Client: A phenylalanine sits in a helical stretch of the binding site on signal peptidase I from Mycoplasmopsis columboralis, with a nanobody loop against it.

The target sequence is: MLPTFKNKENYLIWKTKNVSVGDVIVFSKSDHVVIKKIVAGPHDVIEISENKILVNSIDISEYFIFDNLKQDHLQIKVPEDKYFVLGTNLPKSIDSRSFGFLTQQDIIGKIMFKVS

The starting nanobody is: EVQLLESGGGLVQPGGSLRLSCAASGRTFSISAMGWFRQAPGKGREFVATIDLSMDFPYYGDSVKGRFTISRDNSKNTAYLQMNSLRAEDTAVYYCAALTRSGVYWSDPSNYDYWGQGTQVTVSS

Computed backbone of the complex, before any changes:
């Protein structure tokens, strides 16, 4: 699939719905354009607590800022055709912990670079 | 301790509009989001909308998306629900609710720490 780049707010965006765990994506939620990281995809099990994030029992906590996060323990299996997204600054992010899963229809594209 | 007081309910014709208000008082510094649920007779509480108070980020239930708008007063602890294009199936008691925690599902009523007494909305010809 060929990328289409669109420079918006100092980012280059590949307009595609072909996304994977680890991608930083641009999507629309409630008329807001939002940028978050896909941390879990279909059938993945994600576990989140105040100091730890596990996906399929693999610890990915080092990629996130917890900074006195007040977080109930969550353990969620991601449904088919759904994605779970997080921001890296967990205490200040509104993400799938609040609004739930994304579908492919929500996705605008994925971030390739931040443009200086 | 937070107290929530709803107002603005009433009787309205199909296609009409109402605006609900929810005023929060008490230890309001602990509130991270405010929202609305509704309950028709014989049914459970259905998620309507919630707004994050720090970023004013709204989220809506599928049945009201595009018709209802949640907002809040930046200088007051008051959330508003503008309900347009009302239908008979919107008839319910509407409850204001408040969250004190981040990172919890907004659509799950069990995550909300404080609740108002409810205000009746009736959509009838």
């Amino acid at each position: 699939m060929l990328p289409t780049f669109k420079n918006k707010e100092n980012y280059l965006i590949w307009k595609t719905k072909n996304v994977s765990v680890g991608d930083v994506i641009v999507f629309s939620k409630s008329d807001h354009v939002v940028i978050k990281k896909i941390v879990a995809g279909p059938h993945d099990v994600i576990e989140i607590s105040e100091n730890k994030i596990l996906v399929n029992s693999i610890d990915i906590s080092e990629y996130f800022i917890f900074d006195n996060l007040k977080q109930d323990h969550l353990q969620i299996k991601v449904p088919e055709d759904k994605y779970f997204v997080l921001g890296t600054n967990l205490p200040k992010s509104i993400d799938s912990r609040s609004f739930g899963f994304l579908t492919q229809q929500d996705i605008i594209g994925k971030i390739m670079f931040k443009v200086s | 301790e937070v107290q929530l007081l709803e107002s603005g309910g009433g009787l309205v014709q199909p296609g009409g509009s109402l605006r609900l208000s929810c005023a929060a008082s008490g230890r309001t510094f602990s509130i991270s989001a405010m929202g609305w649920f509704r309950q028709a007779p014989g049914k459970g509480r259905e998620f309507v909308a919630t707004i994050d108070l720090s970023m004013d980020f709204p989220y809506y239930g599928d049945s009201v998306k595009g018709r209802f708008t949640i907002s809040r007063d930046n200088s007051k602890n008051t959330a508003y629900l503008q309900m347009n294009s009302l239908r008979a199936e919107d008839t319910a008691v509407y409850y204001c609710a408040a969250l004190t925690r981040s990172g919890v599902y907004w659509s799950d009523p069990s995550n909300y720490d404080y609740w108002g007494q409810g205000t009746q909305v009736t959509v009838s010809s």

How do they meet?

Consultant: Every structure and binding effect here is predicted by computer, and none is measured. Numbering runs sequentially along each chain, without an antibody scheme. That phenylalanine is the target's F99, and the binder's CDR2 covers it along with K29, H32, V34 and I94. CDR3 pairs its backbone with the target's R97 and S98 and forms a salt bridge to D72. The reference is the best design so far, initially this one.

Client: Would Y105V, in the binder's CDR3, tighten or loosen the predicted grip?

Consultant: Loosen it. Y105 rests against the target's I76 and R97 and hydrogen-bonds to R97, backbone to backbone. With valine, no reliable binding arrangement emerges. Its short, branched side chain may fit this spot poorly.

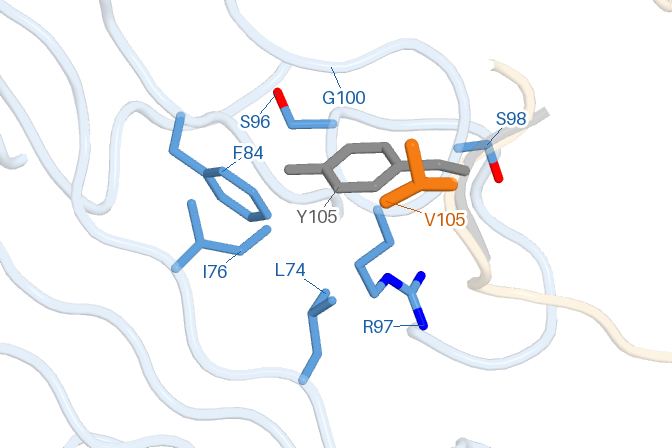
Y105V near the target's I76, F84 and R97, with the old side chain gray, the new one orange and target residues blue. Here and below, any dashes link polar atoms that lie close in one sampled model; the discussion ignores those that don't recur across predictions.

Client: Where does D56H, in CDR2, stand against the reference in predicted binding?

Consultant: Far behind. The binder's D56 only grazes the target's H32, yet the histidine variant has no dependable placement. So faint a contact does not explain the loss.

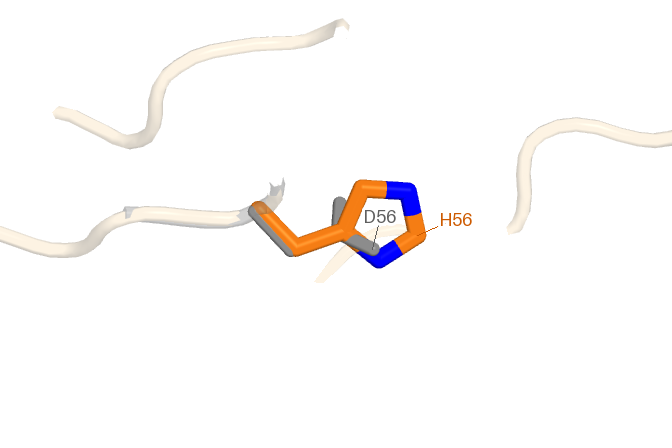
D56H overlaid on the reference pose, with no target residue near enough to draw.

Client: True or false: Y105L is predicted to favor binding.

Consultant: True, strongly, and it becomes the reference. Leucine keeps the backbone bond to the target's R97 but gives up tyrosine's side-chain contacts with I76 and R97, so the contacts do not account for the gain. Perhaps this spot prefers a nonpolar group with more reach than valine and no hydroxyl.

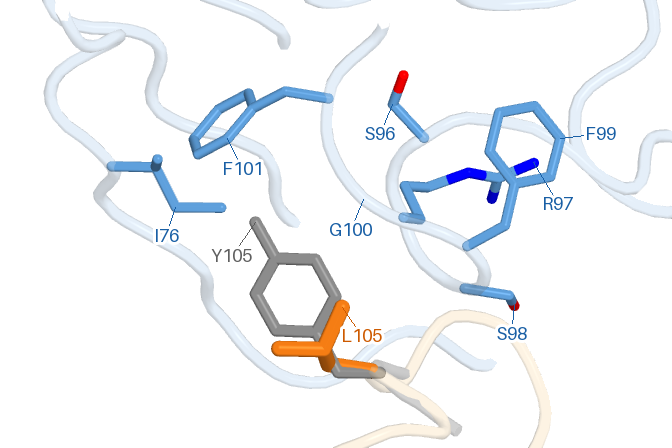
Y105L beside the target's I76, R97 and S98.

Client: Do D52W, D56T and G103P together strengthen or weaken the modelled hold?

Consultant: They weaken it greatly, leaving no trustworthy pose. In the reference, the binder's D52 lies against the target's I94, D56 brushes H32, and the G103 backbone bonds to Q71. Tryptophan could crowd I94, and proline restricts the backbone and removes its amide hydrogen, but no single change can be blamed.

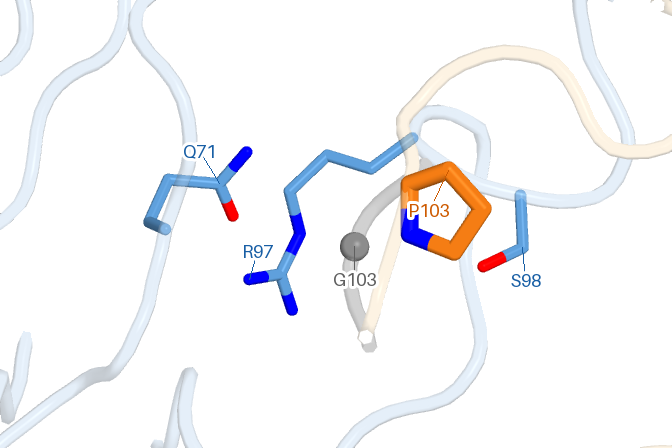
G103P overlaid on the reference pose, near the target's Q71, R97 and S98.

Client: How does a variant with Y59F, R101F and G103V compare in predicted binding?

Consultant: It falls far below the reference, and its position is uncertain. The binder's Y59 contacts the target's K29 and F99 and bonds to the F99 backbone, while R101 pairs with D72 and G103 bonds to Q71. This round removes a hydroxyl and a positive charge and stiffens a glycine position. Any of those could matter.

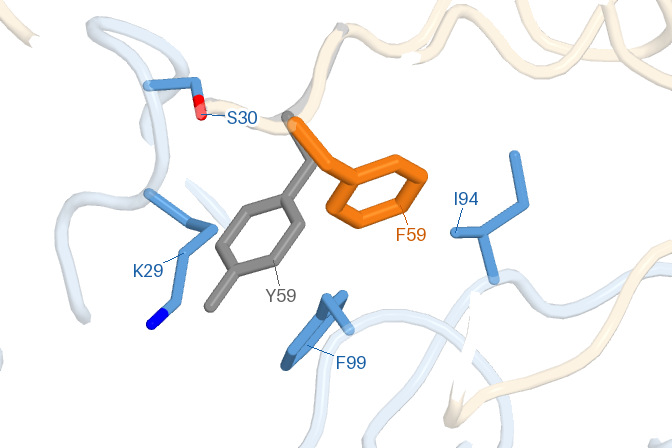
Y59F overlaid on the reference pose, among the target's K29, S30, I94 and F99.

Client: True or false: F57W should help binding.

Consultant: False; it is predicted to hurt. The binder's F57 nestles among the target's K29, H32, V34, I94 and F99. Tryptophan retains these except K29, and the binder's Y60 loses contact with the target's S30. The larger ring probably shifts the way CDR2 sits.

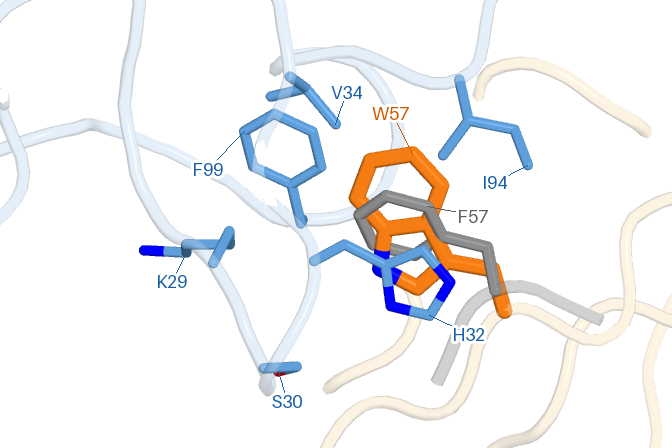
F57W among the target's K29, H32, V34, I94 and F99.

Client: Would W106T make the computed grip tighter or looser?

Consultant: Much looser. The binder's W106 lies against the target's I94 and S98 and pairs with the S98 backbone. The threonine variant cannot be placed with confidence. Threonine could in principle make the same backbone bond, which suggests that the broad ring itself matters.

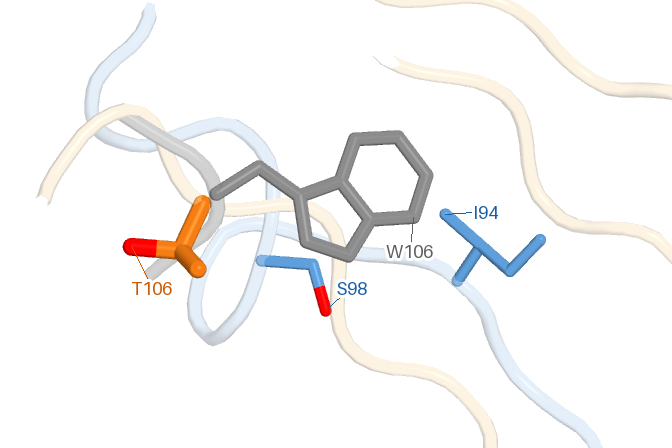
W106T overlaid on the reference pose, beside the target's I94 and S98.

Client: Where do the predictions put F57Y, R101Y and W106H combined?

Consultant: Far behind the reference, with no convincing arrangement. Position 57 gains a hydroxyl near the target's V34, I94 and F99, position 101 loses the charge that pairs with D72, and position 106 offers I94 a smaller, more polar ring. Each is a plausible cost, but they cannot be separated.

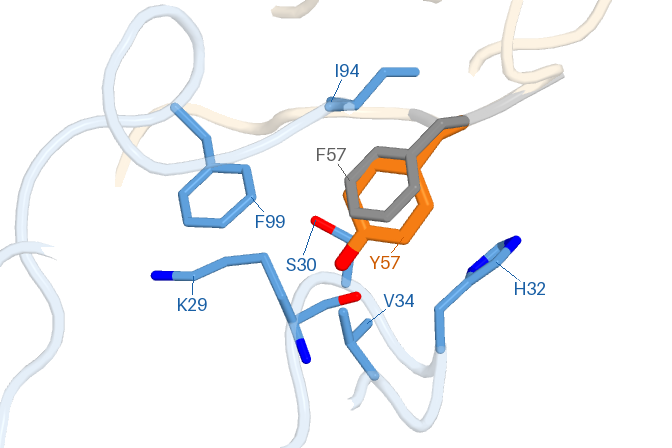
F57Y overlaid on the reference pose, among the target's K29, V34, I94 and F99.

Client: True or false: Y59N, G103K and L105F together improve predicted binding.

Consultant: True, and all three carry forward in the new reference. Like tyrosine, the binder's N59 touches the target's F99 and bonds to its backbone, and it now hydrogen-bonds to K29. K103 keeps the backbone bond to Q71, adds bonds to the P91 and S93 backbones, and lies along P91 and R97, despite sharing R97's positive charge.

F105 keeps leucine's backbone bond and spreads over the target's L74, I76, F84, R97 and G100, a largely nonpolar patch that should suit its ring. Elsewhere, the binder's W106 gains contact with F99, while V104 loses a backbone bond to S98. No one change can take the credit.

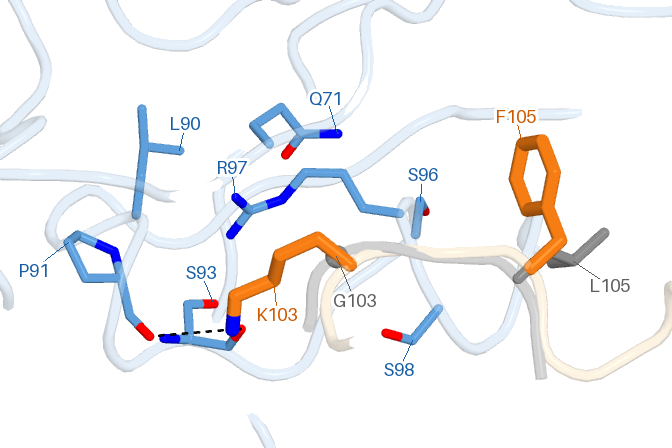
G103K and L105F, with the target's Q71, P91, S93 and R97.

Client: Would D52E, F57E and F105R firm up or relax the modelled hold?

Consultant: Relax it sharply, and no reliable pose remains. The binder's D52 and F57 both meet the target's I94, F57 also covers V34 and F99, and F105 occupies the patch around L74. Replacing both rings with charged groups probably suits those oily surfaces badly, though the longer acid at 52 may contribute.

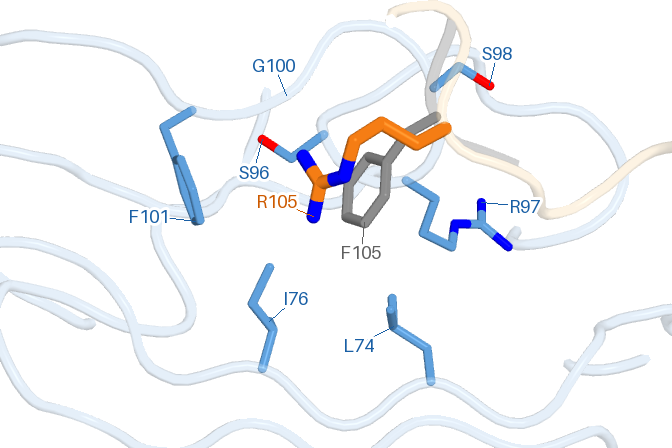
F105R overlaid on the reference pose, near the target's L74, I76 and R97.

Client: Where does the combination of N59Q, V104N and W106R stand in expected binding?

Consultant: Far below the reference, without a settled placement. Glutamine's extra length may misalign the bonds N59 makes to the target's K29 and F99. The binder's V104 only skims D72, R97 and S98. Arginine puts a charge where W106 covers I94 and F99. Their separate effects are unknown.

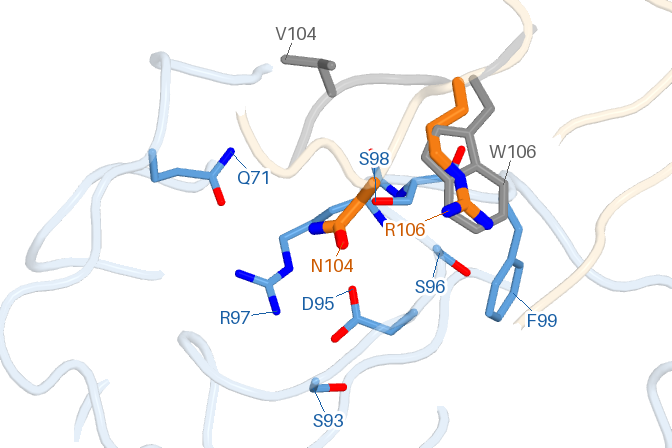
V104N and W106R overlaid on the reference pose, near the target's Q71, R97, S98 and F99.

Client: True or false: F105Y would favor binding in the predictions.

Consultant: False; it would disfavor it heavily. Tyrosine keeps the target's I76 and R97, backbone bond included, but loses L74, F84 and G100. The only chemical difference is a hydroxyl, so the patch seems to lack room or a partner for it. That agrees with leucine outperforming tyrosine earlier.

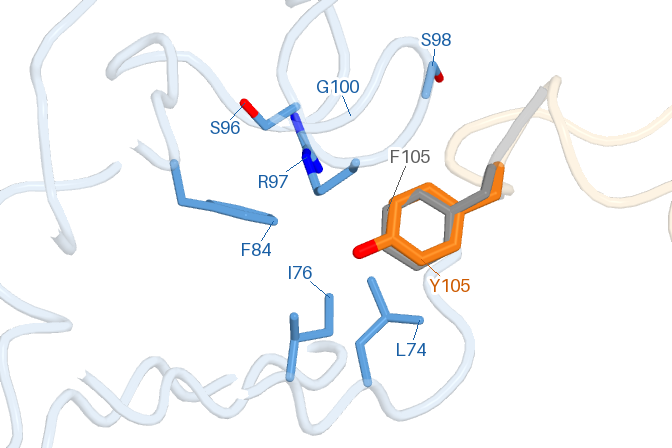
F105Y beside the target's L74, I76, F84 and R97.

Client: Does F57V tighten or loosen the predicted grip?

Consultant: It loosens it. Valine still meets the target's K29, I94 and F99 but no longer reaches V34. The binder's M55 also loses I94, and F105 loses L74. A new salt bridge from the binder's K65 to the target's D106 evidently does not compensate. Since tryptophan also falls short, phenylalanine appears to be the best-fitting size tried.

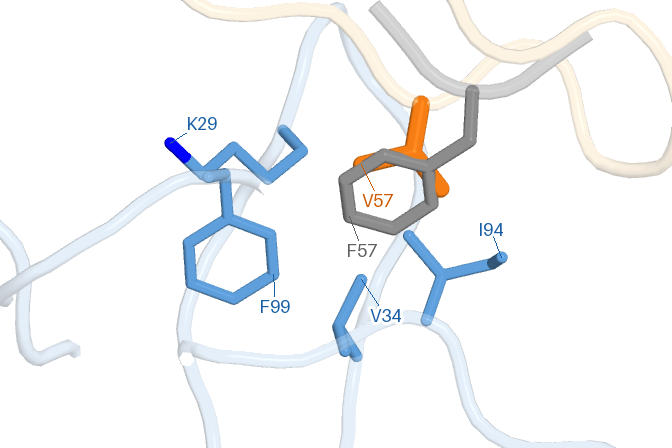
F57V among the target's K29, V34, I94 and F99.

Client: How do D56S, F57N and N59E together rank in modelled binding?

Consultant: Far behind the reference. The binder's S56 loses even aspartate's light touch on the target's H32. N57 merely brushes K29 and I94, leaving V34 and F99. E59 forms a salt bridge with K29 and still touches F99, but loses the bond to its backbone. Losing the ring is a plausible cause, though this round does not isolate it.

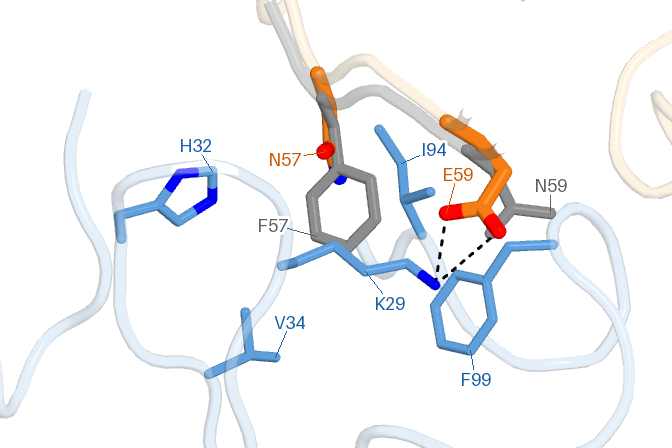
F57N and N59E near the target's K29, V34, I94 and F99.

Client: True or false: P58S is expected to favor binding.

Consultant: False; predicted binding drops steeply. The binder's P58 rests on the target's S30, whereas serine makes no lasting contact and the nanobody adopts a different pose. Proline's rigidity may hold CDR2 in shape, positioning F57 and N59 on either side.

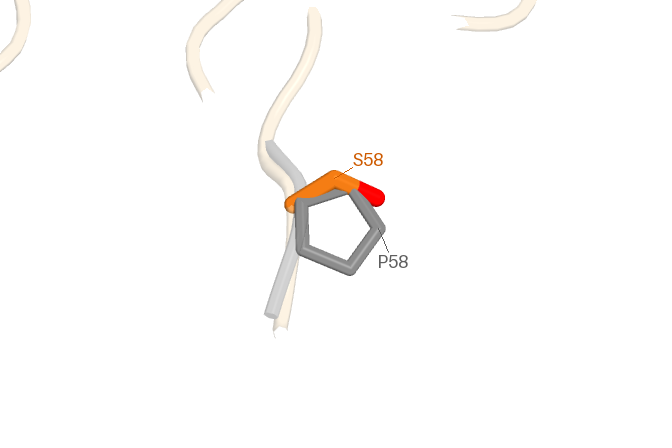
P58S, with the earlier binder overlaid on the variant's pose and no target residue near enough to draw.

Client: Which design comes out best overall?

Consultant: The one carrying Y59N, G103K and Y105F relative to the start. Its predicted binding is far better, although confidence in the interface is only moderate.

Its sequence is: EVQLLESGGGLVQPGGSLRLSCAASGRTFSISAMGWFRQAPGKGREFVATIDLSMDFPNYGDSVKGRFTISRDNSKNTAYLQMNSLRAEDTAVYYCAALTRSKVFWSDPSNYDYWGQGTQVTVSS

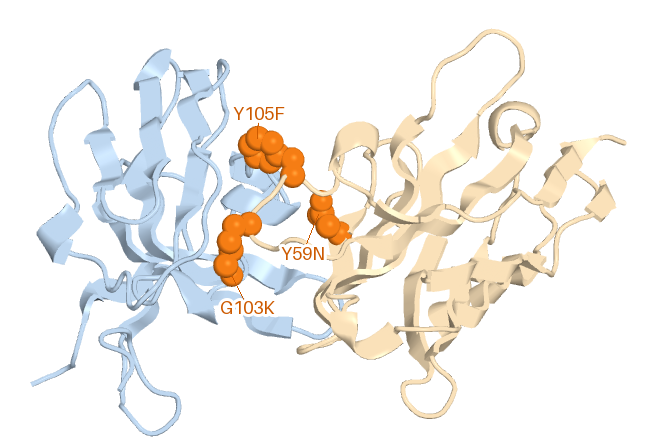
The whole final complex, with the target pale blue, the binder pale orange and the side chains that differ from the start as orange spheres.

Client: What does this target want from a binder?

Consultant: The predictions favor nonpolar side chains of well-matched size. At binder position 105, that means phenylalanine over the target's L74, I76 and F84, with leucine also outdoing tyrosine. They favor phenylalanine at 57 against V34, I94 and F99, tryptophan at 106 over I94 and F99, and proline at 58 beside S30.

Around these, the favored design pairs the backbone of 105 and 106 with the target's R97 and S98. It places N59 at K29 and F99, R101 at D72, and K103 at the P91 and S93 backbones, although those polar residues are only ever changed in combination. The predictions argue against tyrosine or valine at 105, tryptophan or valine at 57, threonine at 106, serine at 58 and histidine at 56. Less directly, they also discourage charged replacements for the rings that carry the interface.